The target is a DNA alkylation repair enzyme from the Terrabacteria group.

Target sequence: MKKWFIFDDMEKIKKLIVSKSWWDTVDALDELVGHLLLTGRKQATENDSTAYEQVKTLVKEWAQAENFWIRRIAIDCQLSFKNQTDLELLSYTIEKNLLGSSFADEFFITKAIGWALRDLAKTNSAWVIKFIEEHENKMAKLSIREASKHL

Starting minibinder sequence: SYEEEFDRLMNEYNEEGGEKYPLWVQLAVIVLNKSRKRGIKDMLEALKIVLKGDPNDPKGVVKRLEKFRKKVKKKKARRAIELTIDVIKAFANL

Structure prediction before any mutation:
């Protein structure tokens, strides 16, 4: 997969987000981005491929987008990854959306952070506990409450 | 049950190596699987249309999905089928 095709694939998803900005539609689209991440990672373990790093870089850019639905997908694209979760990427996407960011008080963002952490806690509660301890002064109360539900 | 049949089709798809299908098929399957709670009977029918369609004829698959969508009563299920069609069009360059 060449760099231009990966960019085109992500742009196709972005256009769908903009044109179909219903919460239930956006929730379905986050898994498409996750599929591209896992596909890129699989290629990297078989060959020295830049596909994963290219998708990861674009997801980091999406975490800082002017459209909060795009930010939400960046935060939630790894739902259900369990032990395959790229923790550096997850931390980055959440940290760019904490207190001080453009959408820090947006319900759909604070909810997405909470859900991503709650889902990860099912398989890696130690990391989630540490993340909350390190960032709770910048986290929305809703995000902490959701993330802590089963801790 | 519809859930059991949906699970069976998904298991067959995954065991056949879903990655062997064109990308537009893989992404359509993802949308439908994510949308099961919006109307499992309707999502199962849409999944059958996608998986039993000709992977070299995305226009035919879209046409059948559009015809089926007109019959779907549940608003959330209809929206999920519309999204599936849009994904197919985008990734099959229709």
């Amino acid at each position: 997969m060449k760099k231009w095709f990966i960019f085109d694939d992500m742009e196709k998803i972005k256009k769908l987000i903009v044109s179909k900005s219903w919460w239930d539609t956006v929730d379905a689209l986050d898994e498409l981005v996750g599929h591209l991440l896992l596909t890129g990672r699989k290629q990297a373990t078989e060959n020295d491929s830049t596909a994963y790093e290219q998708v990861k870089t674009l997801v980091k850019e999406w975490a800082q987008a002017e459209n909060f639905w795009i930010r939400r997908i960046a935060i939630d694209c790894q739902l259900s990854f369990k032990n395959q979760t790229d923790l550096e990427l997850l931390s980055y996407t959440i940290e760019k959306n904490l207190l001080g960011s453009s959408f820090a008080d947006e319900f759909f963002i604070t909810k997405a952070i909470g859900w991503a952490l709650r889902d990860l806690a099912k398989t890696n509660s130690a990391w989630v506990i540490k993340f909350i301890e390190e960032h709770e002064n910048k986290m929305a109360k809703l995000s902490i409450r959701e993330a802590s539900k089963h801790l | 049950s519809y859930e059991e049949e949906f699970d069976r089709l998904m298991n067959e798809y995954n065991e056949e190596g879903g990655e062997k299908y064109p990308l537009w098929v893989q992404l359509a399957v993802i949308v439908l699987n994510k949308s099961r709670k919006r109307g499992i009977k309707d999502m199962l029918e849409a999944l059958k249309i996608v998986l039993k369609g000709d992977p070299n004829d995305p226009k035919g698959v879209v046409k059948r999905l559009e015809k089926f969508r007109k019959k779907v009563k549940k608003k959330k299920a209809r929206r999920a089928i519309e999204l599936t069609i849009d994904v197919i069009k985008a990734f099959a360059n229709l």

Every structure and binding outcome here comes from computational prediction, not measurement.

The first candidate, K76Y in binder helix 5, is expected to be a stronger binder than the starting design. Lys76 only grazes the target's loop residue Asp24, whereas the tyrosine rests against it. The broad ring may supply enough surface to outweigh the loss of a hydrogen bond from binder Lys34 to the backbone of target Asp27. This candidate becomes the template, the design on which further mutations are made and judged.

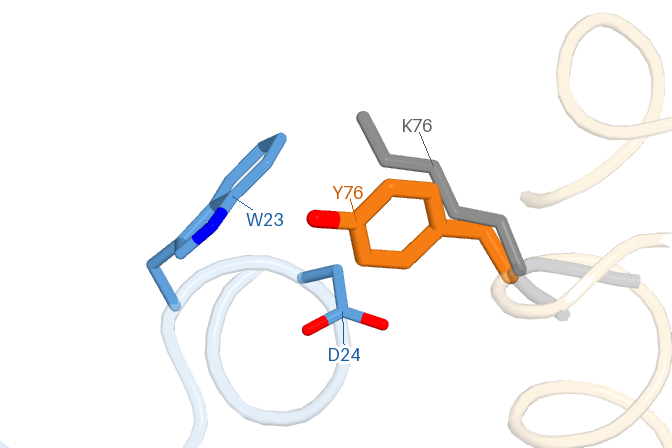
K76Y beside target Trp23 and Asp24, with the old side chain in gray, the new one in orange and target residues in blue. In every panel, a dashed line is a polar contact in that particular model; the text follows the consensus of the predictions, so the two can differ.

R79F, a turn along the same helix, brings a large predicted loss. Arg79 lies against target Trp22 and forms a salt bridge with target Asp24. Phenylalanine keeps the tryptophan contact but has no charge to offer the aspartate, a likely part of the cost. Binder Tyr76 also shifts from Asp24 to Trp22, and binder Leu83 parts from target Leu29. The template keeps Arg79.

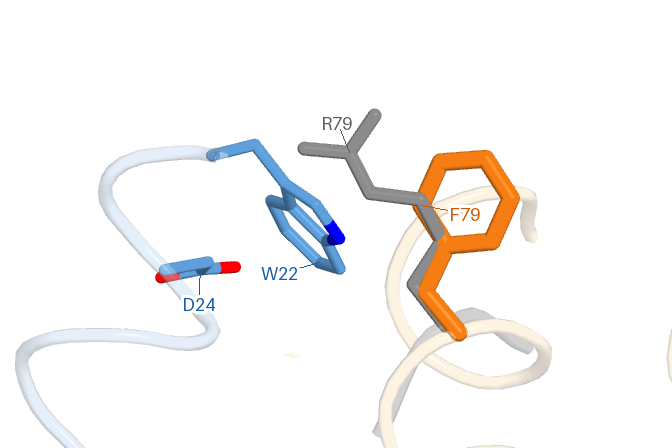
R79F with target Trp22 and Asp24.

With R79K, the modelled interaction gets weaker, and the mutation is dropped. Lysine preserves the positive charge and touches target Trp22, yet the salt bridge to target Asp24 disappears, and binder Tyr76 and Leu83 change contacts as they do with phenylalanine. Charge alone seems insufficient without arginine's longer reach and forked tip.

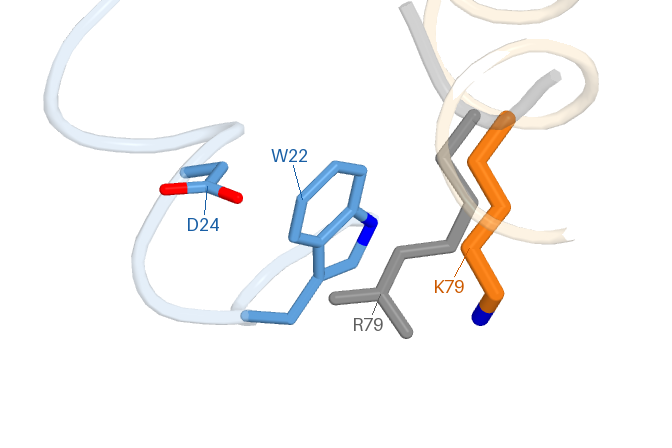
R79K with target Trp22 and Asp24.

A90W, near the end of helix 5, is expected to make a much weaker binder. Ala90 touches target Lys12 and hydrogen-bonds to it through the backbone. Tryptophan retains these interactions and also reaches target Lys15 and Leu16, so the contacts do not explain the result. Alanine stays.

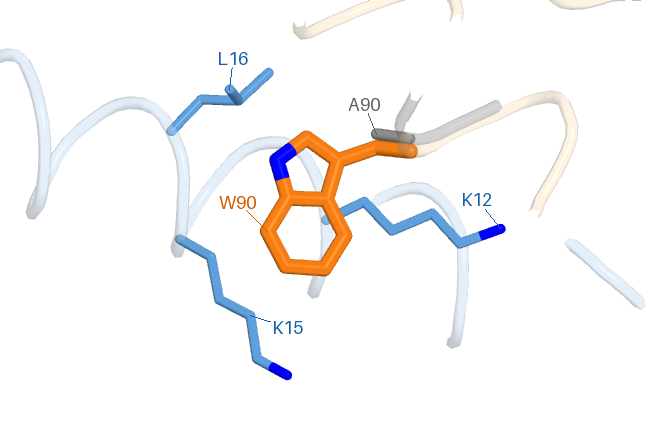
A90W next to target Lys12, Lys15 and Leu16.

The next candidate carries Y76S, a predicted loss. Serine, probably too short to cover target Asp24 as the ring does, makes no lasting contact with the target. Binder Val31 also loses touch with target Leu32. The template retains Tyr76.

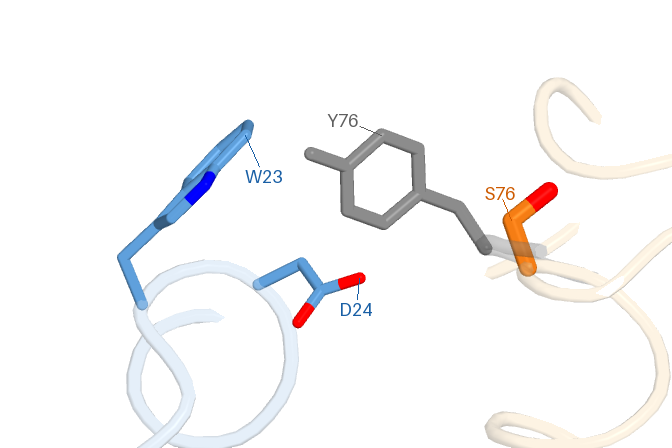
Y76S beside target Trp23 and Asp24.

L83W makes the modelled interaction far weaker and is discarded. In the template, Leu83 sits midway along helix 5 against target Thr25 and Leu29. The tryptophan candidate cannot be placed reliably on the target, so its contacts are unknown, though the indole may be too bulky for the space leucine fills.

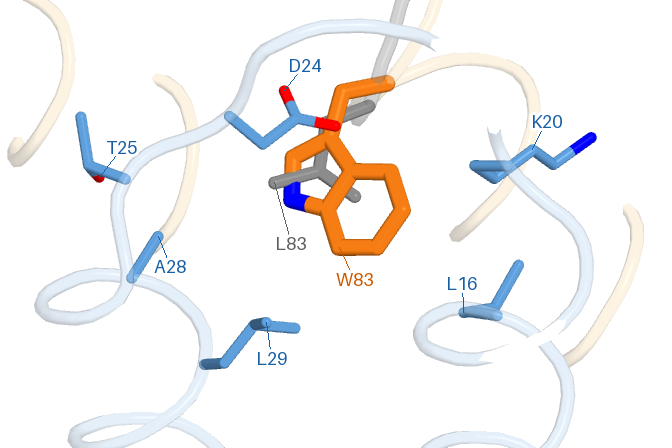
L83W with target Leu16, Lys20, Asp24, Thr25, Ala28 and Leu29.

The R79V candidate is expected to be a weaker binder. Valine still meets target Trp22 but cannot form the salt bridge to target Asp24, and new packing between binder Glu19 and target Lys42 evidently does not compensate. Every replacement of Arg79 keeps the tryptophan contact and loses the bridge, which suggests that the bridge is what matters. Arginine remains.

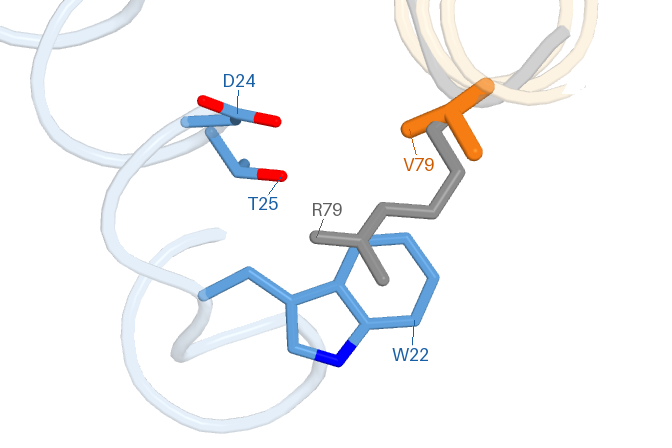
R79V with target Trp22, Asp24 and Thr25.

In binder helix 2, L27V gives a predicted loss. Leu27 spans Leu32 and His35 on a target helix, while the shorter valine reaches only Leu32. Hydrophobic character apparently needs to come with enough length here, and leucine is kept.

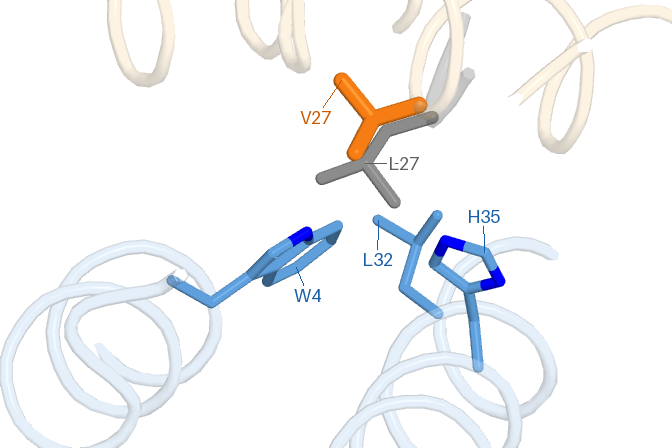
L27V with target Trp4, Leu32 and His35.

At the end of helix 5, F91I gives a predicted gain. Phe91 touches target Asp9, Lys12 and Ile13. Isoleucine keeps Asp9 and Ile13, and binder Leu23 now meets target Asp9 and Leu36, so the smaller side chain may let this end of the interface settle better. The gain comes despite binder Lys34 losing its salt bridge to target Asp30, and binder Leu83 and Ala90 losing their packing against target Leu29 and Lys12, respectively. Ile91 joins Tyr76 in the template.

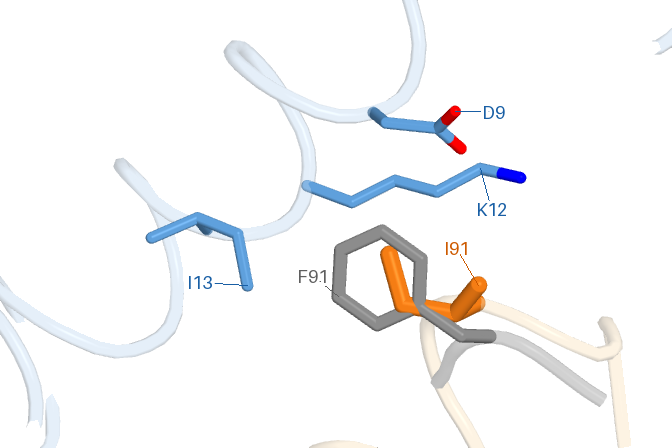
F91I next to target Asp9, Lys12 and Ile13.

Y76K restores the starting lysine and leaves the modelled interaction about the same. Tyr76 lies against target Trp23 and Asp24 in this template, and lysine holds on to neither. The contacts do not account for the tie, although the ring's earlier benefit may depend on the rest of the binder. The template is unchanged.

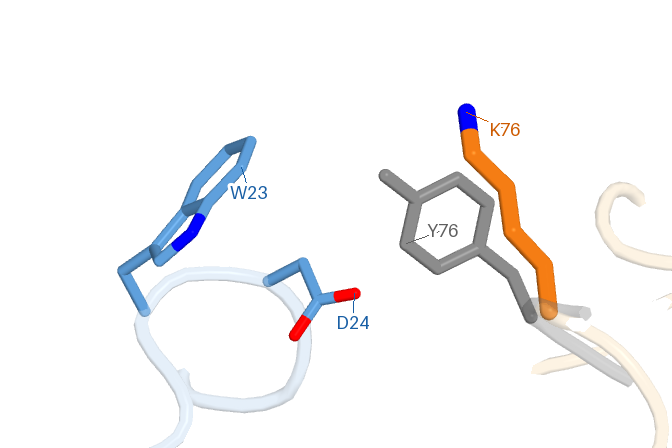
Y76K beside target Trp23 and Asp24.

With S35K in helix 2, the modelled interaction gets stronger. Serine has no stable partner on the target. Lysine forms a salt bridge with target Asp27, rests on target Ala28 and hydrogen-bonds to the backbone of target Asp24, while binder Arg38 gives up its own bond to that backbone. A long, positively charged side chain seems well matched to this acidic patch, and Lys35 is carried forward.

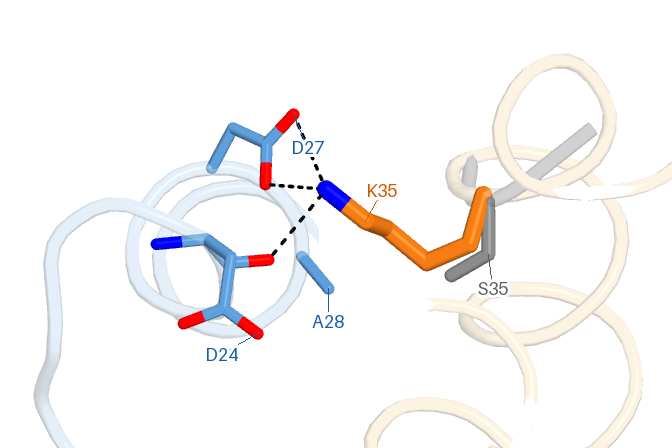
S35K with target Asp24, Asp27 and Ala28.

L27I leads to a large predicted loss and is not kept. Leu27 now contacts target Leu32, His35 and Leu36, but isoleucine, like valine, meets only Leu32. Both replacements branch close to the backbone, so shape probably matters as well as size. Binder Leu23, Val31 and Tyr76 also lose packing contacts, which new salt bridges from binder Lys35 and Arg38 to target Asp24 do not appear to offset.

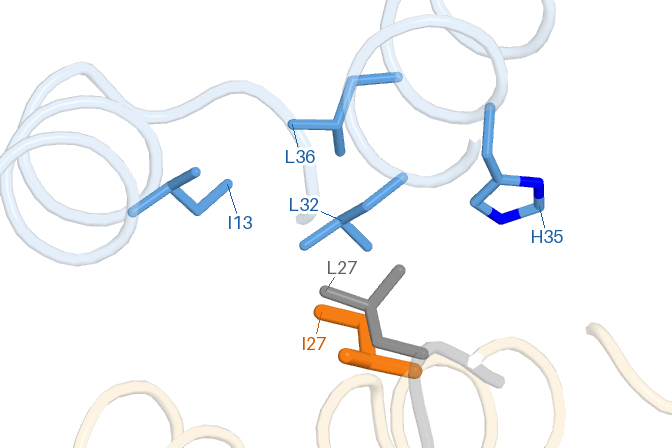
L27I with target Ile13, Leu32, His35 and Leu36.

The candidate with V87R in helix 5 is expected to be a far weaker binder. Val87 sits against target Leu16, and the arginine candidate yields no trustworthy bound arrangement to compare with it. A long, charged side chain is plausibly hard to accommodate on this nonpolar surface. Valine stays.

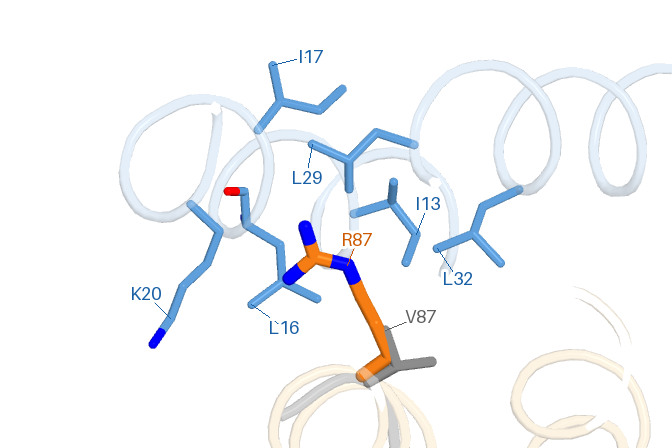
V87R overlaid on the template's pose, with target Ile13, Leu16, Ile17, Lys20, Leu29 and Leu32.

I91F, a return to the starting residue, weakens the modelled interaction. Both side chains touch target Asp9, Lys12 and Ile13 here, so the difference probably lies in their neighbours. Binder Leu23 loses target Asp9 and binder Val87 loses target Leu16, although binder Arg79 gains contact with target Trp22 and the backbone of binder Ala90 bonds to target Lys12. The result agrees with the earlier swap, and Ile91 remains.

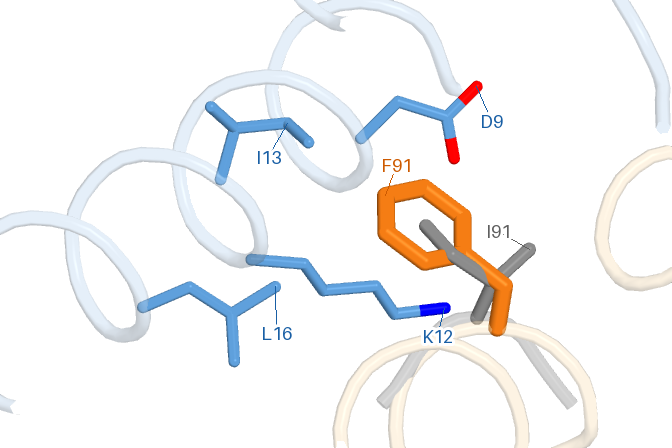
I91F next to target Asp9, Lys12, Ile13 and Leu16.

For V31M in helix 2, the result is a large predicted loss. Valine touches target Leu32, and methionine extends to target Ala28 as well. Binder Lys35, which also rests on Ala28, switches its salt bridge from target Asp27 to Asp24, while binder Tyr76 and Ile91 come away from target Asp24 and Ile13, respectively. The added length may disturb the fit across the interface, and the template keeps Val31.

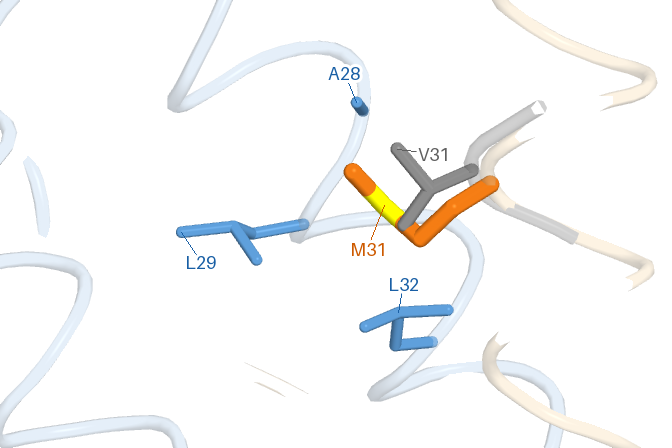
V31M with target Ala28, Leu29 and Leu32.

The best design overall combines S35K, K76Y and F91I. It is expected to be a much stronger binder than the starting design, and its interface is predicted with confidence.

Final sequence: SYEEEFDRLMNEYNEEGGEKYPLWVQLAVIVLNKKRKRGIKDMLEALKIVLKGDPNDPKGVVKRLEKFRKKVKKKYARRAIELTIDVIKAIANL

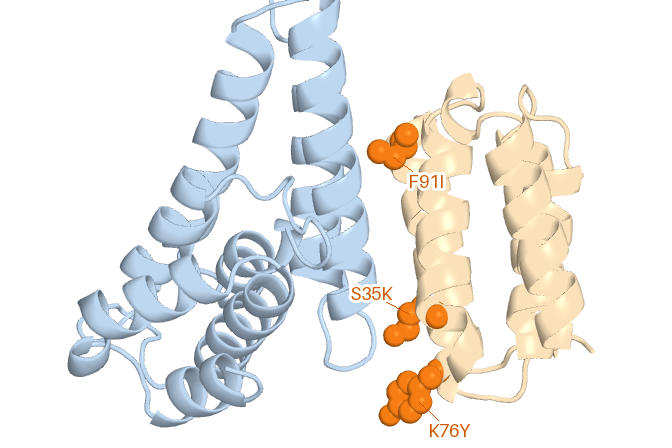
The final complex, with the target in pale blue, the binder in pale orange and the side chains changed by S35K, K76Y and F91I as orange spheres.

Against this target, the predictions favor long, positive side chains at the acidic patch: binder Arg79 paired with target Asp24, and binder Lys35 with target Asp27. Binder Tyr76 can cover Asp24 too, though its advantage over lysine is inconsistent. Other modelled salt bridges, not tested by mutation, join binder Glu19 to target Lys42, binder Lys34 to target Glu31, and binder Glu82 and Asp86 to target Lys20.

Elsewhere, the predictions favor modest aliphatic side chains of a particular shape. Binder Leu27 spans target Leu32, His35 and Leu36, with binder Val31 also on Leu32. Along helix 5, Leu83, Val87 and Ile91 meet target Thr25, Leu16 and Ile13, respectively, and Ala90 stays small. The changes to avoid, by these predictions, are extra bulk at binder positions 31, 83, 90 and 91, branching near the backbone at 27, serine at 76, arginine at 87, and replacements at 79 that give up the salt bridge.